Engineer: How does a nanobody grip a site where acidic and basic side chains lie among nonpolar ones? The target is a DUF2470 domain-containing protein from Actinomycetota, and numbering is sequential along each chain.

Target: MSTPFTPEVVNAIKRHMNDDHSDDALLICKGLGGQPEATGATTTGVDAEAIEFAAVVGGRDVAVRVPWSTTLTERAQVRREVVRLYQEACAALGVPARGEH

Starting binder: EVQLVESGGGVVQPGGSLRLSCAASGFTISSYPMYWYRQAAGIERELIASISKSGRADYVDSVKGRFTISRDNSENTMYLQMNSLRAEDTGLYYCARARDRFQALDPDLSEKDYYWGQGTLVTVSS

Analyst: Every structure and outcome here is computed, not measured. Each mutant of the binder is compared with the reference, the best design so far.

Engineer: Binder R56 lies against target R15 and D19, while binder R101 forms a salt bridge with target D24 and hydrogen-bonds to the target backbone at G99 and E100. Does R56G+R101Y leave binding unchanged?

Analyst: No, predicted binding goes down. Glycine makes no lasting contact, and tyrosine hydrogen-bonds to target D24 but drops the bonds to G99 and E100. Either loss could be responsible.

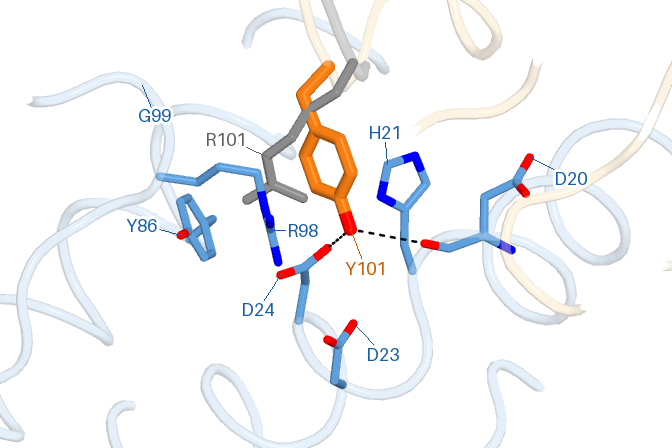
R101Y, with the old side chain gray, the new one orange, and target residues including D20, H21, D24 and R98 blue. Only one of the repeated predictions is pictured each time, with dashes for its possible hydrogen bonds; the discussion ignores those that don't recur across predictions.

Engineer: Binder P33 rests on target D20, and binder Q103 grazes target R79. What is the verdict on P33L+Q103R?

Analyst: Predicted improvement, so this becomes the reference. Leucine only brushes target H16 and D20, and arginine brushes R79. These contacts neither explain the gain nor single out a mutation.

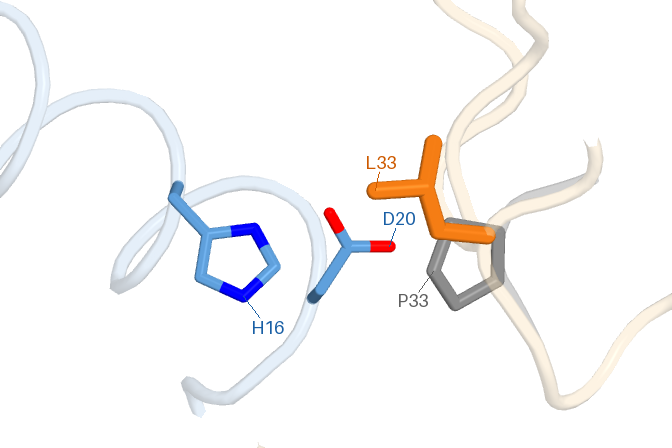
P33L beside target H16 and D20.

Engineer: Binder L105 nestles among target H16, M17, R79 and V82, and binder P107 meets target R75. Is L105H+P107N expected to increase affinity?

Analyst: No, a large decrease is expected, and no reliable binding arrangement emerges. Polar histidine may suit that partly greasy patch poorly, or losing proline may loosen CDR3.

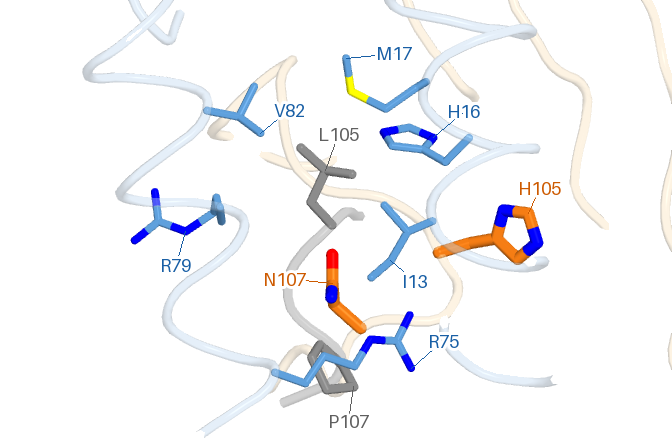
L105H+P107N laid onto the reference pose, near target H16, M17, R75, R79 and V82.

Engineer: Binder L33 skims target H16 and D20, and binder A104 sits against H16. Does L33A+A104D leave binding unchanged?

Analyst: No, modelled binding falls sharply. The new alanine grazes target D20. Aspartate hydrogen-bonds to target H21 but approaches the negative D20, and binder S54 loses its hold on target D19. Charge repulsion may contribute.

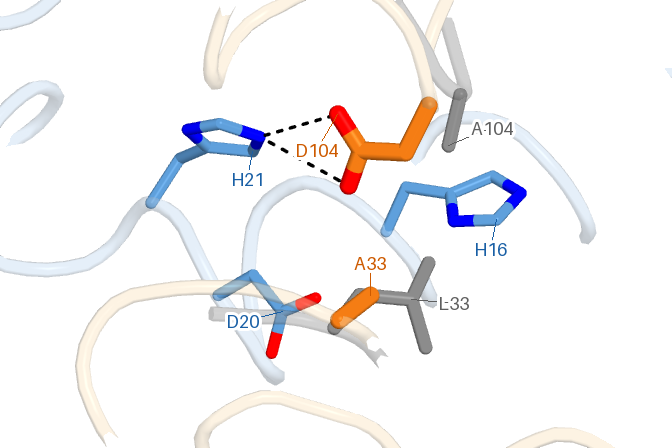
L33A+A104D with target H16, D20 and H21.

Engineer: Binder R56 contacts target R15 and D19, here forming a salt bridge with D19. How would you sum up R56L?

Analyst: A steep predicted decline. Leucine hardly reaches target D19, suggesting that arginine's length and charge are useful despite the positive target R15 nearby.

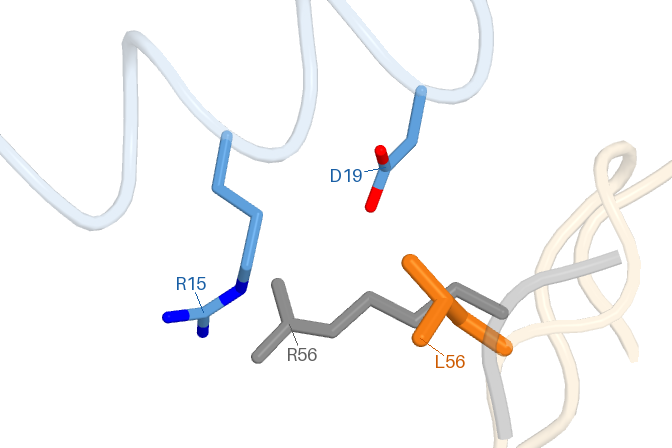
R56L beside target R15 and D19.

Engineer: Binder F102 is surrounded by target H21, D24, R79, V82, V83 and Y86. Should F102Y increase affinity?

Analyst: No, a large decrease is expected. Tyrosine hydrogen-bonds to target D24 but loses the packing against Y86. The pocket probably accommodates the added hydroxyl poorly, even with a bonding partner available.

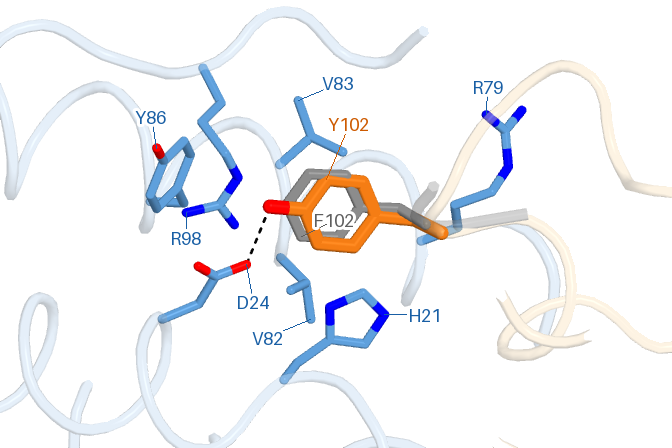
F102Y among target H21, D24, R79, V82, V83 and Y86.

Engineer: Binder S52 touches target D19, while binder D108 has no persistent contact. Does S52A+D108V leave binding unchanged?

Analyst: No, predicted binding goes up, and both mutations join the reference. Alanine still touches target D19, valine stays uninvolved, and binder L105 gains contact with target I13. A subtle loop adjustment is possible, but neither mutation can be credited alone.

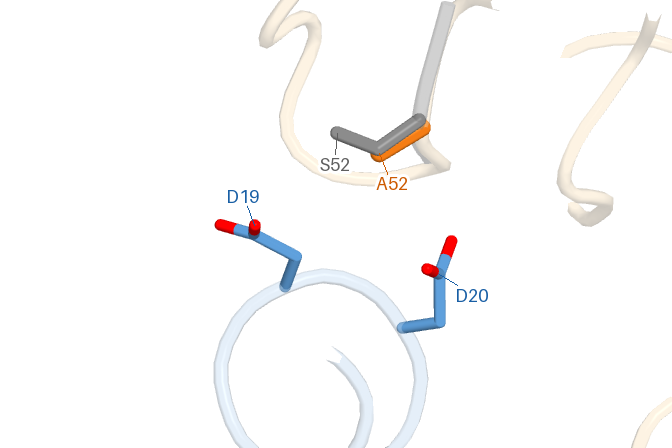
S52A beside target D19 and D20.

Engineer: Binder A98 makes no steady contact with the target. What is predicted for A98L?

Analyst: Improvement, and it is carried forward. Leucine makes no steady contact either, while binder L105 and D106 lose contact with target I13 and A76, respectively. The contacts do not explain the gain, though leucine might support the base of CDR3.

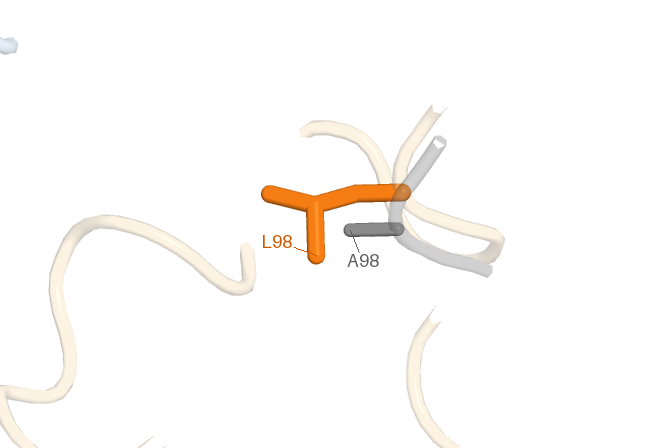
A98L, with no target residue close enough to draw.

Engineer: Binder D100 forms a salt bridge with target R79 but also lies against the negative target E100. Is D100N expected to increase affinity?

Analyst: No, essentially no change is expected, so the reference stays. Asparagine gives up the bridge, hydrogen-bonds to target E100 and touches target H101. New contacts and reduced repulsion may offset the loss.

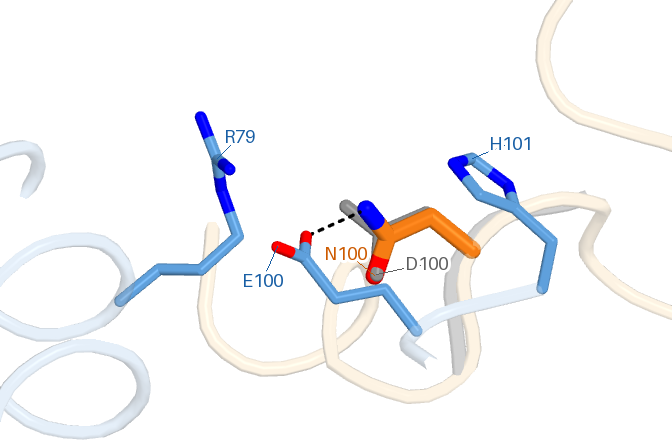
D100N with target R79, E100 and H101.

Engineer: Binder L33 now rests on target D20. Binder R101 pairs with target D24 and bonds to the target's G99 and E100 backbone. Does L33P+R101E leave binding unchanged?

Analyst: No, computed binding drops greatly. Proline still meets target D20. Glutamate forms a salt bridge with target R98 but loses those arginine interactions, plausibly a poor exchange, although proline may share the blame.

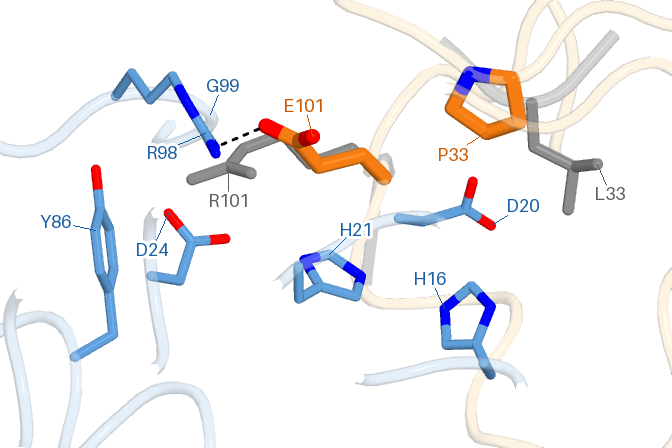
L33P+R101E near target D20, H21, D24, R98 and G99.

Engineer: Binder S54 hydrogen-bonds to target D19 through both backbone and side chain, and binder L105 covers the patch around target M17 and V82. What is the short answer on S54I+L105K?

Analyst: A severe predicted decline, with no dependable pose. Isoleucine lacks serine's hydroxyl, and lysine would bring positive charge near target R79. Either could disrupt the interface.

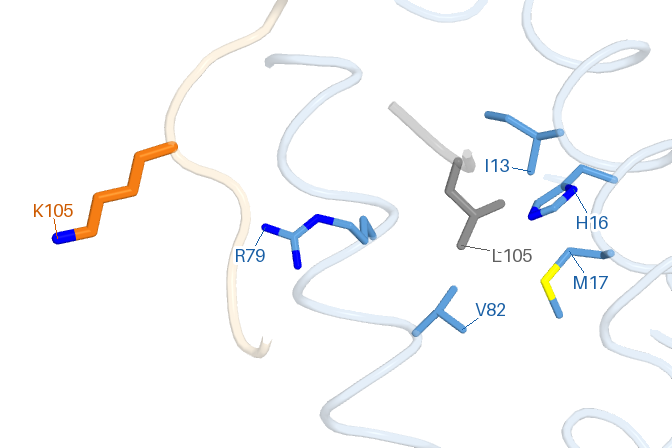
L105K laid onto the reference pose, near target H16, M17, R79 and V82.

Engineer: Binder D100 still bridges to target R79, beside target E100. Should D100K increase affinity?

Analyst: No, a large decrease is expected, and the binder cannot be placed with confidence. Since neutral asparagine is tolerated, lysine's length or its repulsion from target R79 is a likelier cause than the missing bridge alone.

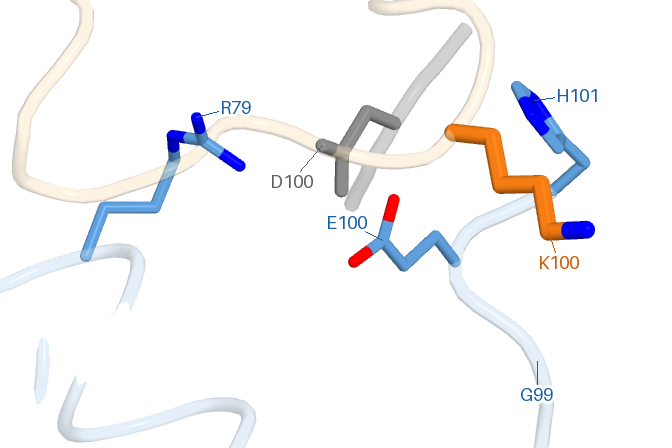
D100K laid onto the reference pose, near target R79, E100 and H101.

Engineer: Binder R99 only grazes target E100 and H101. Does R99K leave binding unchanged?

Analyst: Yes, predicted binding is about the same, and the reference keeps arginine. Lysine brushes target E100, so preserving the charge at this marginal contact probably disturbs little.

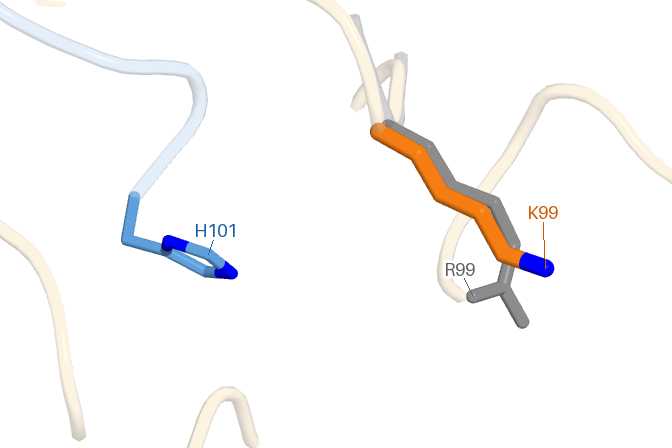
R99K beside target H101.

Engineer: Binder R56 lies along target R15 and D19, and binder R103 skims target R79. How does R56Y+R103W fare, briefly?

Analyst: A large predicted decline, without a trustworthy pose. That fits the cost of replacing binder R56 with leucine, but the bulky tryptophan could also contribute.

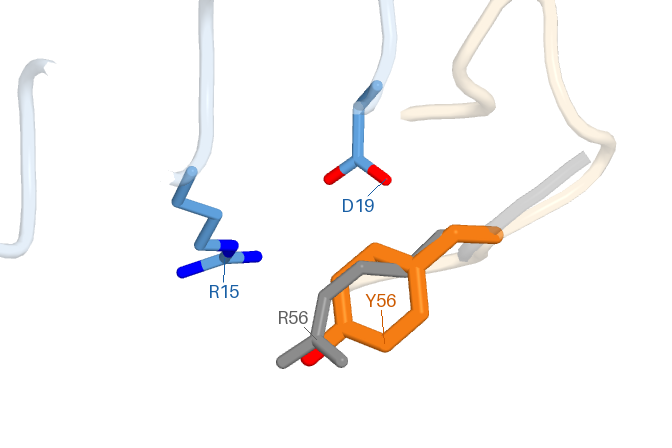
R56Y laid onto the reference pose, beside target R15 and D19.

Engineer: Binder D58 has no lasting target contact, and binder P107 leans on target R75. Is D58S+P107G expected to increase affinity?

Analyst: No, little change is expected, and the reference stands. Serine stays uninvolved, glycine hardly meets target R75, and binder Y32 gains a hydrogen bond to the backbone of target H101. Proline seems dispensable here, which casts more suspicion on histidine in L105H+P107N.

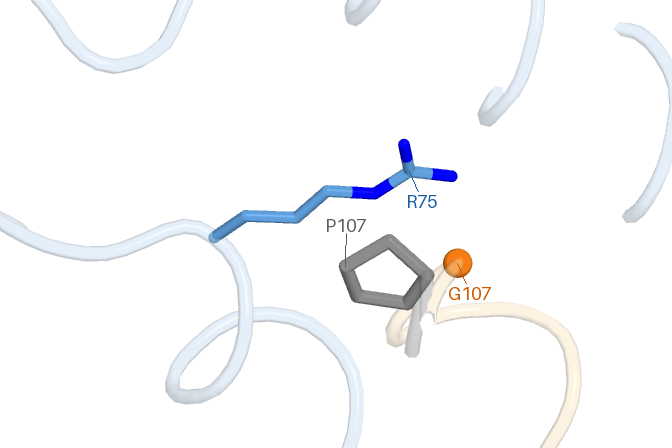
P107G beside target R75.

Engineer: Binder L105 fits against target H16, M17, R79 and V82, and its backbone bonds to target R75. Does L105W leave binding unchanged?

Analyst: No, predicted binding is far weaker. Tryptophan keeps the packing partners and adds target V78, but the R75 bond disappears. Binder D100 also loses its bridge to target R79, and binder R101 its backbone bond to target H21. The larger ring probably displaces the loop.

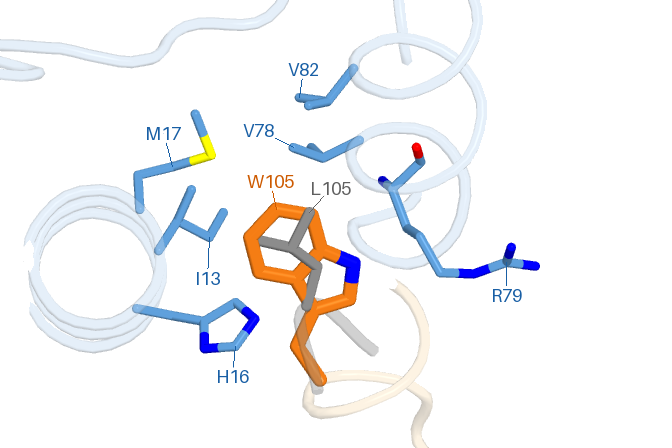
L105W among target H16, M17, V78, R79 and V82.

Engineer: Binder L33 contacts target D20, and binder D100 contacts target R79 and E100. What verdict describes the prediction for L33P+D100G?

Analyst: Decline. Proline keeps the D20 contact, glycine only grazes target E100 and H101, and binder A104 and L105 lose contact with target H16. Glycine may make CDR3 too flexible, but its effect cannot be separated from proline's.

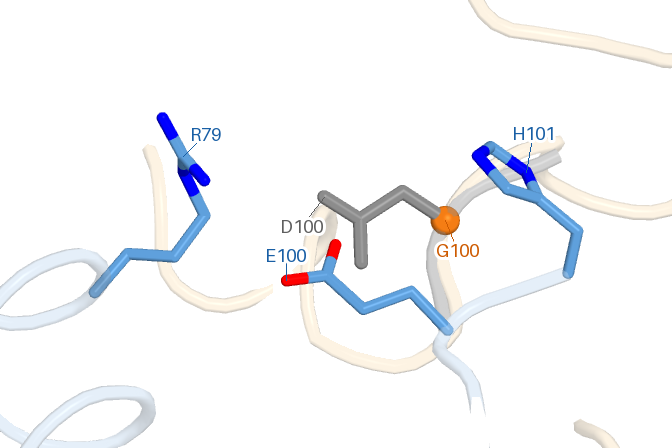
D100G with target R79, E100 and H101.

Engineer: Binder D58 has no steady partner on the target, whereas binder F102 fills the pocket that includes target V82, V83 and Y86. Should D58E+F102Q increase affinity?

Analyst: No, a large decrease is expected, and no convincing pose results. Swapping the aromatic ring for a polar amide is the likelier cause, given F102Y, although this mutant does not isolate it.

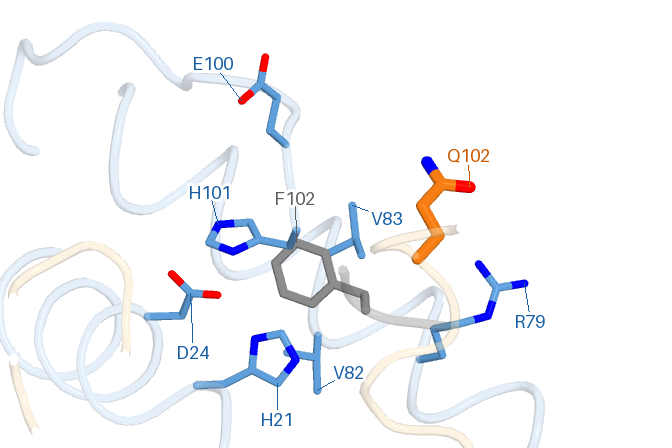
F102Q with target H21, D24, R79, V82 and V83.

Engineer: Which design is best overall?

Analyst: The one carrying P33L+S52A+A98L+Q103R+D108V. Its modelled interface is confident, and its predicted binding is far better than the starting binder's.

Final binder: EVQLVESGGGVVQPGGSLRLSCAASGFTISSYLMYWYRQAAGIERELIASIAKSGRADYVDSVKGRFTISRDNSENTMYLQMNSLRAEDTGLYYCARLRDRFRALDPVLSEKDYYWGQGTLVTVSS

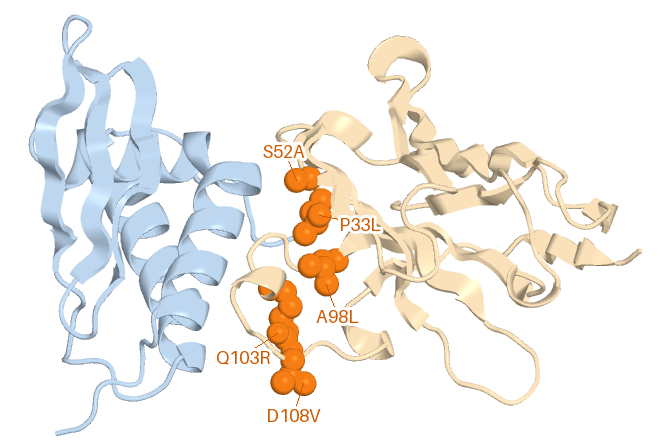
The final complex, with the target pale blue, the binder pale orange, and side chains that differ from the start as orange spheres.

Engineer: What does this target want from a binder?

Analyst: The predictions favor a closely fitted nonpolar core in CDR3, with phenylalanine at 102 against target V82, V83 and Y86, and leucine at 105 against target M17 and V82. Around it they favor polar partners for the target's acids: binder R101 for D24, and binder S54 and R56 for D19. The evidence for R101 and S54 comes from contacts and paired mutations only. Binder position 100 accepts aspartate or asparagine.

They disfavor a hydroxyl on the ring at binder position 102, tryptophan's bulk at 105, lysine at 100 and leucine at 56, and probably also polar residues at 105 or an acid at 104. The predicted gains come from positions with light or no target contact, while the central side chains stay intact.